Student: The target is a protein adenylyltransferase: MYKIDESDKKTIDLPKEKIAEFCKRNHIRKLSLFGSVLHGDFRPDSDIDLLVEFDPDHIPGLIRLAGMEIELSEILGRKVDLRTPQDLSSYFRKEVLNSAEEQYVEG

The starting minibinder is: MLKEDEKFKKKFLDLFKEVKKKKNVKIDEESIKFYFKLYKDMVADDDDVELDEDIFKELLKFIIKFPPSDYSEARRELKKLLRKILEKLRQ

Predicted structure:
Amino acid sequence: MYKIDESDKKTIDLPKEKIAEFCKRNHIRKLSLFGSVLHGDFRPDSDIDLLVEFDPDHIPGLIRLAGMEIELSEILGRKVDLRTPQDLSSYFRKEVLNSAEEQYVEG
Amino acid sequence: MLKEDEKFKKKFLDLFKEVKKKKNVKIDEESIKFYFKLYKDMVADDDDVELDEDIFKELLKFIIKFPPSDYSEARRELKKLLRKILEKLRQ
């Protein structure tokens, strides 16, 4: 169910209310899709790549981040890979930030 | 950001002693700084979580198996390792 049309930001069938609740609880300011889910490389067994941006006053450590990854994978019914901007290869970081598609923004 | 660097430093030095005892890992000052930064990223704001024993063991294995060459790579691999540990503990 996670087929995404690059021309339309909201074409995937994500549980929007559960995602918003998850993001608010975890102090996430922005959650965006990136990677193969946005391009023709996406396979039925591919992980969903999400770029996460946290409230600067509530930056989690890797243990909590891994736990968030597990919980969000359960919510979405598919393995999720949560990455912060720091986790992006400097080689690809600019392209990823420019092409990521917002799924949740606070406020 | 991290308000209790002394607690992180103490836990990290315990880990460092374990690594130094067990293997021939060559640990110079740059490596110590690299590993300490990675350790702080792992446990930031979560130092009251009681997974520390299993996490310390896996950290030792991680350091031995994946000597650092790139910080982003080390972070990604450590996160993958932590996820596997957490999944087992939730089962």

Tutor: All structures and binding effects here are computed estimates, untested by experiment.

Student: Evaluate the binder substitutions Asp41 to Leu, Arg75 to Ala and Arg83 to Glu: better, worse or equivalent?

Tutor: A far worse binder is predicted, with no reliable placement on the target. Originally, Asp41 touches target Leu62, and Arg75 and Arg83 form salt bridges with target Asp87 and Glu69. Removing both positive charges, and putting an acid near Glu69, probably hurts.

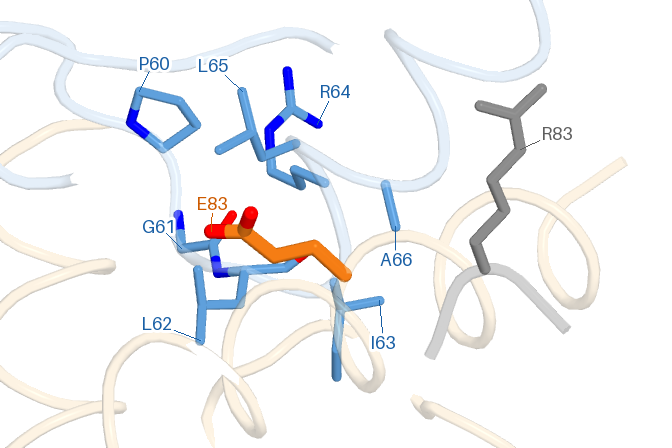
Arg83 to Glu, overlaid on the parent's pose with target Pro60 through Ala66; old side chains are gray, new ones orange and target residues blue. Here and below, any dashes link polar atoms that lie close in one sampled model; a bond that most other predictions lack is treated as absent in the text.

Student: Tell me whether Met42 to Ile, Asp70 to Glu and Glu87 to Leu gain or lose affinity.

Tutor: They gain predicted affinity, making this the parent. Ile42 keeps methionine's contact with target Ile63 and adds backbone hydrogen bonds to Leu62 and Ile63. Leu87 offers target Ile70 a nonpolar partner in place of an acid, while Glu70 makes no lasting contact. Either interface substitution could be responsible.

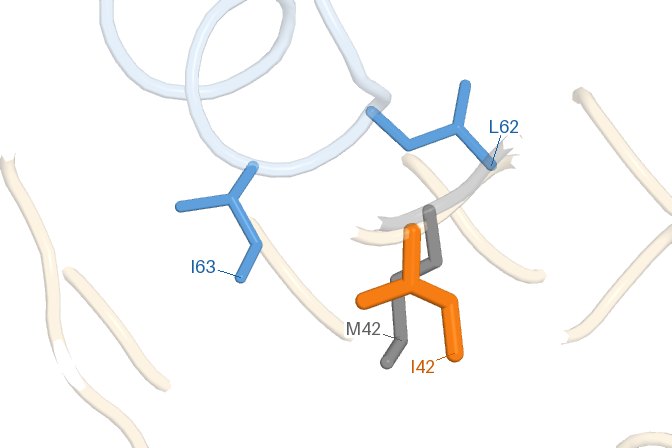
Met42 to Ile, with target Leu62 and Ile63.

Student: Do Val43 to Phe, Ser72 to Pro and Leu78 to Ala render the binder less effective?

Tutor: Yes, less effective in the model. Phe43 gains fuller contact with target Ile63, but Pro72 lacks serine's hydrogen bond to the target's Gln86 backbone, and the small Ala78 only grazes target Leu62. The losses may outweigh the gain.

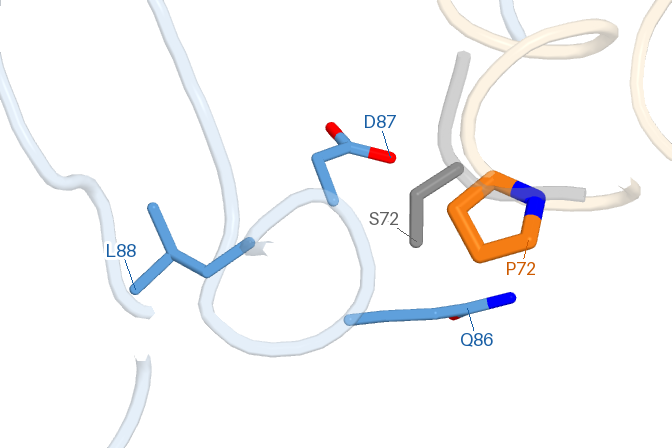
Ser72 to Pro, with target Gln86, Asp87 and Leu88.

Student: Is the variant with Arg75 to Ser, Arg76 to Gln and Leu82 to Ile worse than the parent?

Tutor: Yes, far worse by prediction. Gln76 replaces a like-charge encounter with hydrogen bonds to target Arg83 and Asp87, and Ile82 adds contact with target Ala66. However, Ser75 cannot form the Asp87 salt bridge, and backbone bonds to target Leu62 disappear, which plausibly costs more.

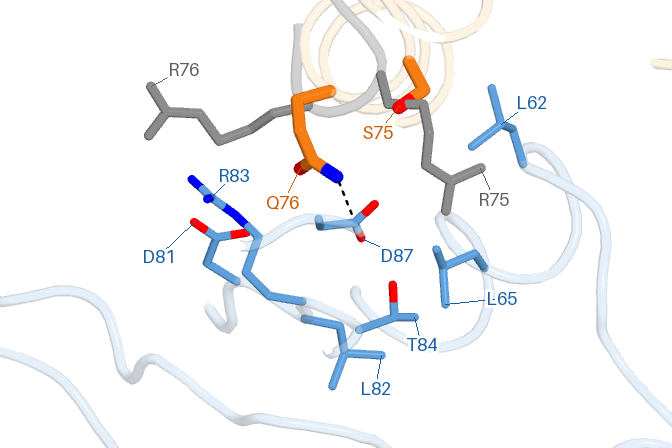
Arg76 to Gln and Arg75 to Ser, with target Leu62, Arg83 and Asp87.

Student: How would Asp47 to Ile, Val49 to Ala and Arg75 to Lys change engagement?

Tutor: They greatly weaken predicted engagement. Binder loop positions 47 and 49 let go of target Arg64 and Ile63. Lys75, though positive, misses the salt bridge to target Asp87, so charge alone does not guarantee that pairing.

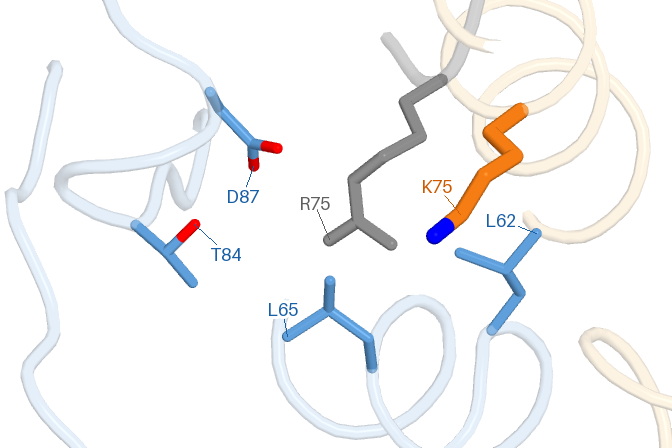
Arg75 to Lys, with target Leu62 and Asp87.

Student: With Ile42 to Tyr, Lys79 to Trp and Leu82 to Ile, does it bind more tightly than the parent?

Tutor: No, much less tightly, the model suggests. Trp79 touches more of the target but gives up lysine's salt bridges to Glu69 and Asp81. Tyr42 loses its backbone bonds to target Leu62 and Ile63, while Ile82 again reaches Ala66. The bulky rings may disturb the fit.

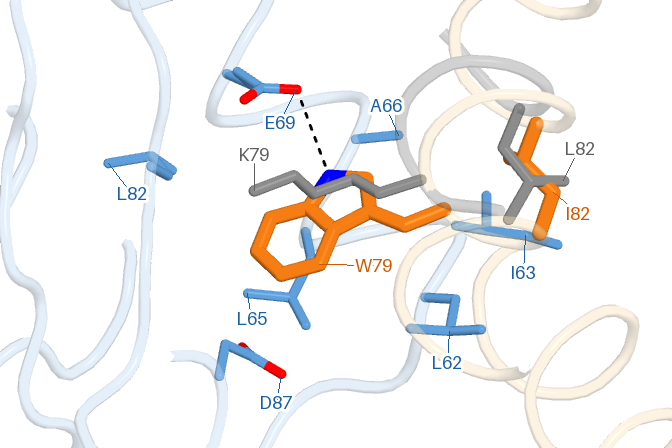
Lys79 to Trp and Leu82 to Ile, with target Leu62, Ala66 and Glu69.

Student: Evaluate Asp47 to Ala, Arg75 to Lys and Leu86 to Lys.

Tutor: A far worse binder is expected, although Lys75 keeps the bridge to target Asp87 this time. Ala47 leaves target Arg64, and Lys86 loses leucine's contacts with target Ile63 and Ile70. A charge probably suits that hydrophobic patch poorly.

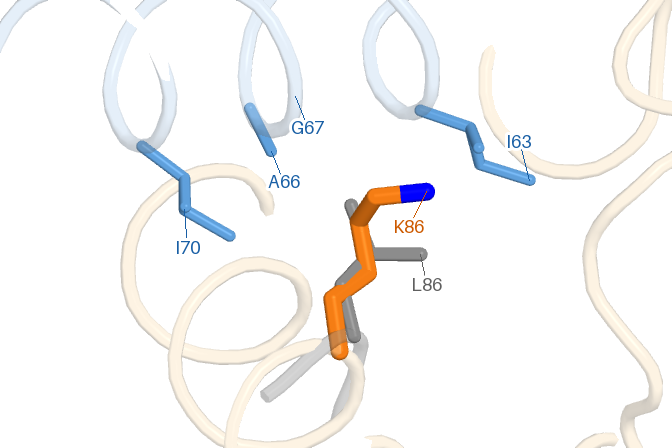
Leu86 to Lys, with target Ile63, Ala66, Gly67 and Ile70.

Student: Do Asp47 to Tyr, Arg76 to Glu and Lys79 to Arg gain or lose affinity?

Tutor: They lose much predicted affinity. Glu76 turns repulsion from target Arg83 into a salt bridge, but Arg79 brings its own positive charge near that residue and loses target Asp81. Tyr47 also drops target Arg64. One improved charge pair seems insufficient.

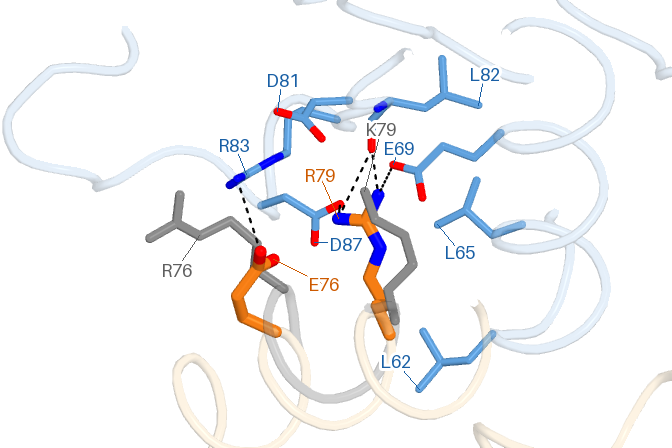
Lys79 to Arg and Arg76 to Glu, with target Glu69, Asp81 and Arg83.

Student: Do Ile42 to Val, Leu51 to Tyr and Arg75 to Leu make it less effective?

Tutor: Yes, less effective as modeled, and the binder shifts position. Val42 touches target Leu62 and Ile63 without the backbone bonds, Tyr51 leaves Ile63, and Leu75 loses both Leu62 and Asp87. Other binder residues move against Ile63, apparently without compensating.

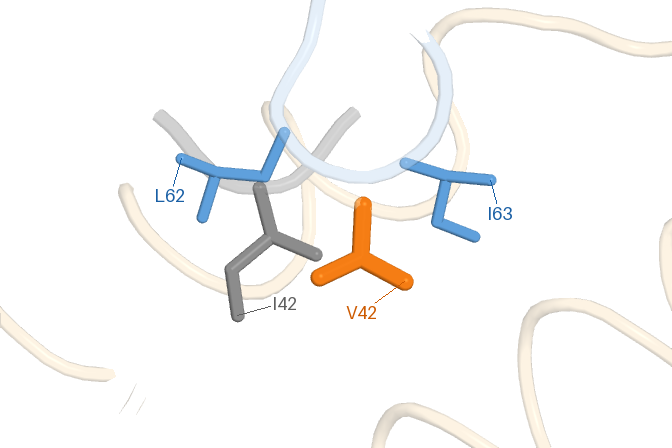
Ile42 to Val, with target Leu62 and Ile63.

Student: Is Ile42 to Val with Arg75 to His and Arg83 to Gly worse than the parent?

Tutor: Yes, predicted to be far worse. Binder Arg83 bonds to target Glu69, Ser73 and the Val80 backbone; glycine has no side chain for this and can destabilize a helix. His75 also loses the bridge to target Asp87, and Val42 its backbone bonds.

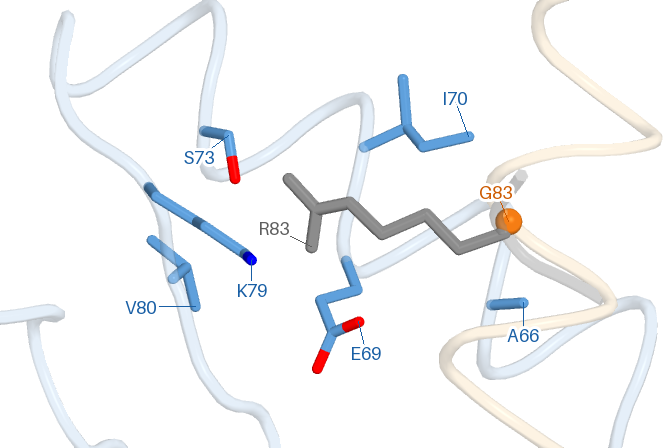
Arg83 to Gly, with target Glu69, Ile70, Ser73 and Val80.

Student: How would Asp47 to Asn, Leu51 to Phe and Arg83 to His change engagement?

Tutor: Modeled engagement weakens sharply. His83 hydrogen-bonds to target Glu69 but lacks arginine's salt bridge and its bonds to Ser73 and Val80, probably being shorter and mostly neutral. Asn47 and Phe51 also lose target Arg64 and Ile63.

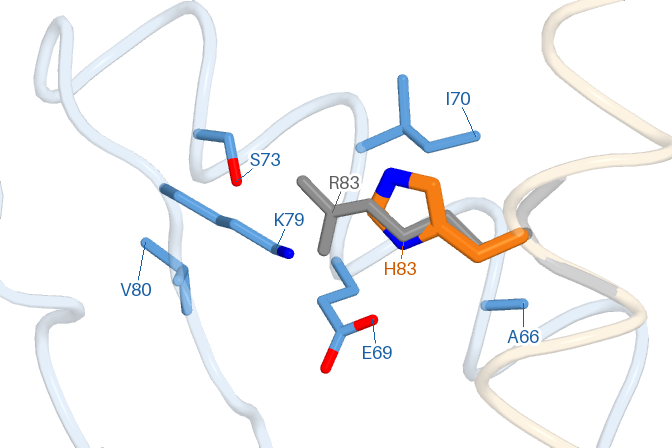
Arg83 to His, with target Glu69, Ser73 and Val80.

Student: Do Glu29 to Asp, Tyr39 to Phe and Leu78 to Phe tighten binding?

Tutor: No, predicted binding is much looser. Positions 29 and 39 stay off the target, and Phe78 touches target Leu62 as leucine does. Binder residues 41 and 42 each lose a backbone bond, perhaps through crowding, but the contacts leave the cause unclear.

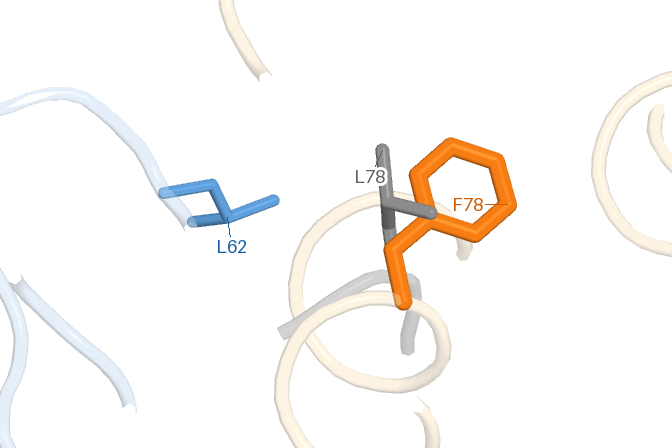
Leu78 to Phe, with target Leu62.

Student: Evaluate Val49 to Ile, Leu51 to Glu and Leu87 to Lys.

Tutor: The prediction is a far worse binder. Ile49 keeps touching target Ile63, but Glu51 leaves it and binder Ile42 loses its backbone bonds. Lys87 still meets target Ile70. Both new charges replace leucines facing isoleucines, a likely mismatch.

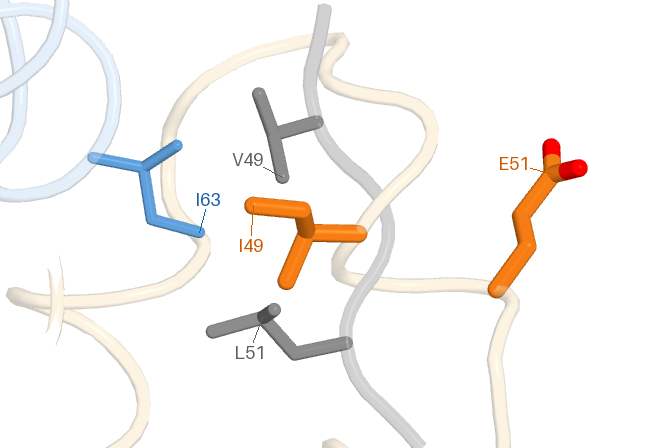
Val49 to Ile and Leu51 to Glu, with target Ile63.

Student: Do Ala44 to Leu, Lys79 to Gln and Arg90 to Gln gain or lose affinity?

Tutor: Neither; predicted affinity is about the same, and the parent stays. Leu44 trades target Pro60 for Ile59. Gln79 loses both salt bridges but hydrogen-bonds to target Glu69 and the Leu82 backbone, and Gln90 gives up target Glu74. Those bridges seem dispensable in this combination.

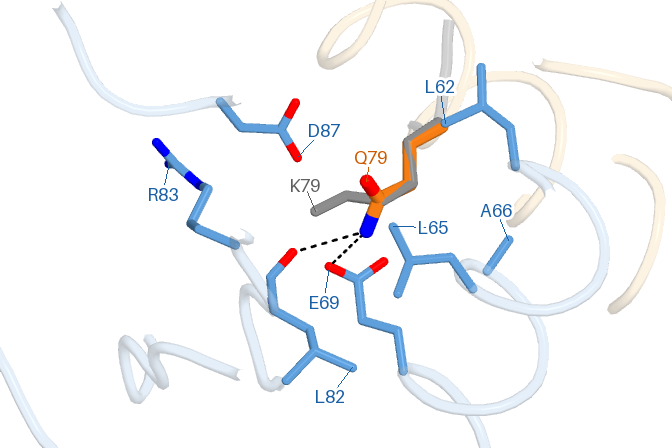
Lys79 to Gln, with target Leu65, Ala66, Glu69 and Leu82.

Student: Do Asp41 to Met, Asp46 to Phe and Ser72 to Pro make it less effective?

Tutor: Yes, far less effective by prediction, with no dependable pose to inspect. In the parent, Asp41 and Ser72 bond to the backbones of target Leu62 and Gln86, while Asp46 has no regular partner. Which substitution matters is unresolved.

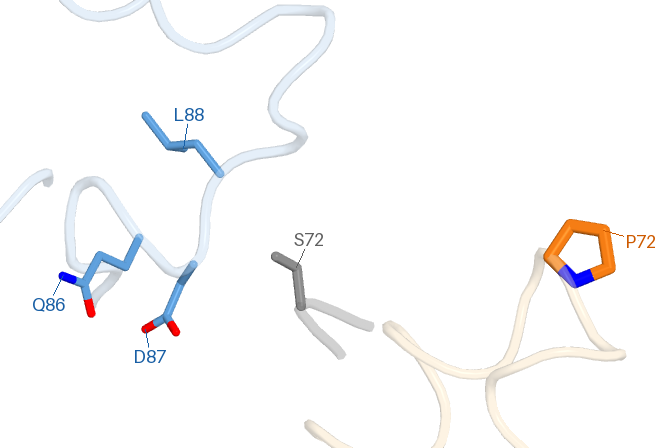
Ser72 to Pro, overlaid on the parent's pose with target Gln86, Asp87 and Leu88.

Student: Is Asp47 to His with Arg75 to Asn and Leu86 to Trp worse than the parent?

Tutor: Yes, far worse in the model. His47 loses target Arg64, and Asn75 loses target Leu62 and Asp87. Trp86 exchanges target Ala66 for Gly67 and Glu71, and the binder moves, possibly to accommodate the large ring.

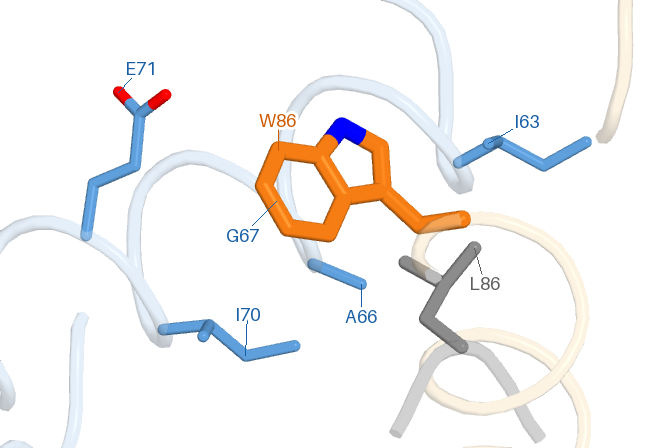
Leu86 to Trp, with target Ile63, Ala66, Gly67, Ile70 and Glu71.

Student: How would Phe8 to Ile, Asp48 to Tyr and Glu73 to Lys change engagement?

Tutor: They strengthen predicted engagement, and this becomes the parent. Asp48 has no steady partner, whereas Tyr48 lies against target Ile63, Arg64 and Gly67. That added surface may outweigh Ile42's lost backbone bonds, though Ile8 and Lys73 could contribute without touching the target.

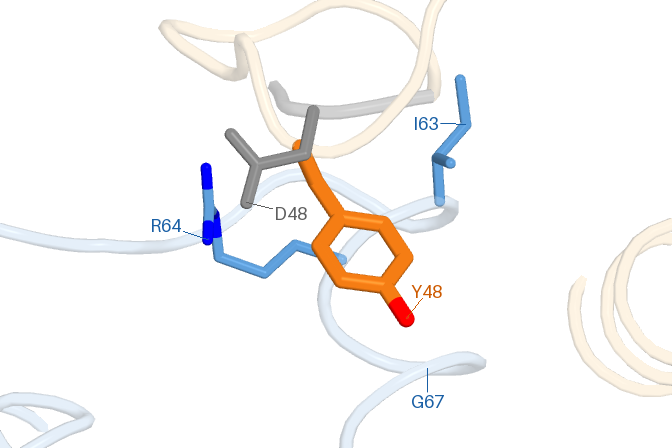
Asp48 to Tyr, with target Ile63, Arg64 and Gly67.

Student: Do Met1 to Pro, Phe62 to Val and Ser72 to Pro tighten binding?

Tutor: Yes, tighter binding is predicted, so all three carry forward. Binder positions 1 and 62 stay off the target. In this parent Ser72 merely brushes target Gln86, while Pro72 rests against Asp87, Leu88 and Ser89. Proline also appears in two earlier, weaker variants, so its value may depend on the accompanying residues.

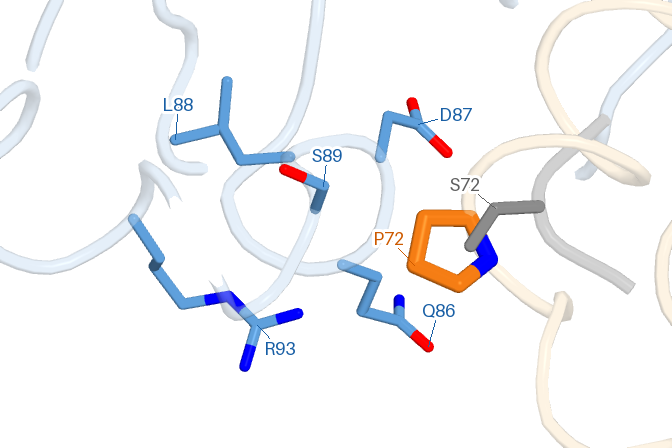
Ser72 to Pro, with target Gln86 through Ser89.

Student: Evaluate Asp45 to Tyr, Arg75 to Asn and Arg90 to Val.

Tutor: A far worse binder is predicted, with no trustworthy pose. The parent's Asp45 bonds to the backbones of target Gly61, Leu62 and Arg64 and pairs with Arg64's charge, a role tyrosine probably cannot fill. The salt bridges to target Asp87 and Glu74 also lose their arginines.

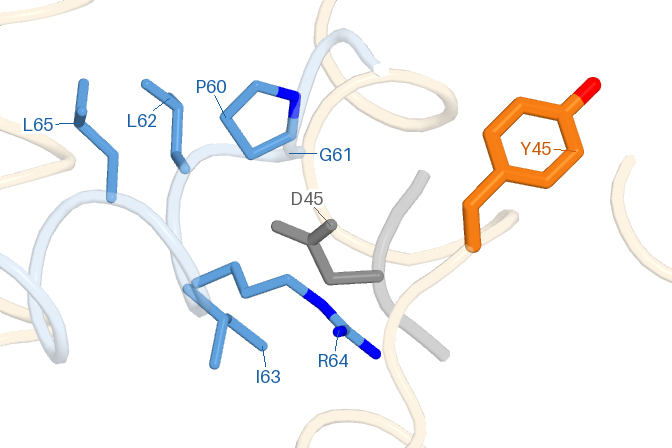
Asp45 to Tyr, overlaid on the parent's pose with target Pro60 through Leu65.

Student: Which design is best overall?

Tutor: The one from step 18, which also carries the substitutions of steps 2 and 17. It is predicted to bind far better than the start, with a confidently modeled interface: PLKEDEKIKKKFLDLFKEVKKKKNVKIDEESIKFYFKLYKDIVADDDYVELDEDIFKELLKVIIKFPPSEYPKARRELKKLLRKILLKLRQ

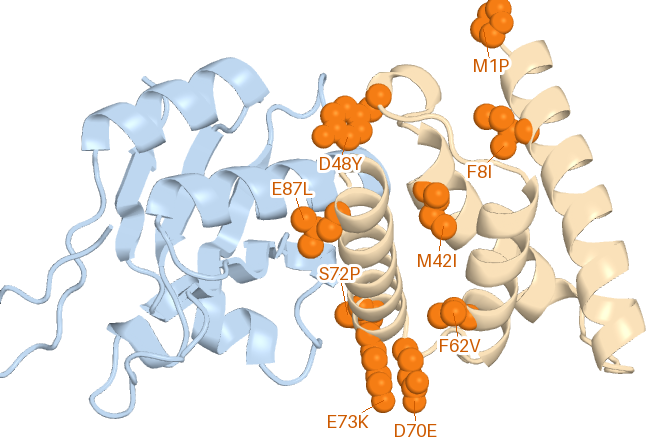
The final complex, with the target pale blue, the binder pale orange and side chains differing from the start as orange spheres.

Student: What does this target want from a binder?

Tutor: The predictions favor nonpolar cover for target Leu62, Ile63, Ala66 and Ile70, supplied by binder Ile42, Tyr48 and leucines 51, 78, 82, 86 and 87. Binder Asp41 bonds backbone to backbone with Leu62, Asp45 and Asp47 pair with target Arg64, and Pro72 can fit beside target Leu88.

They also favor arginines at binder positions 75 and 83, facing target Asp87 and Glu69. Every variant replacing either fares worse, though always alongside other substitutions. Position 79 appears to suit a slender hydrogen-bond donor, lysine or glutamine. The things to avoid seem to be charges against the hydrophobic patch, large rings in place of its well-fitted aliphatic partners, and losing the acids that face Arg64.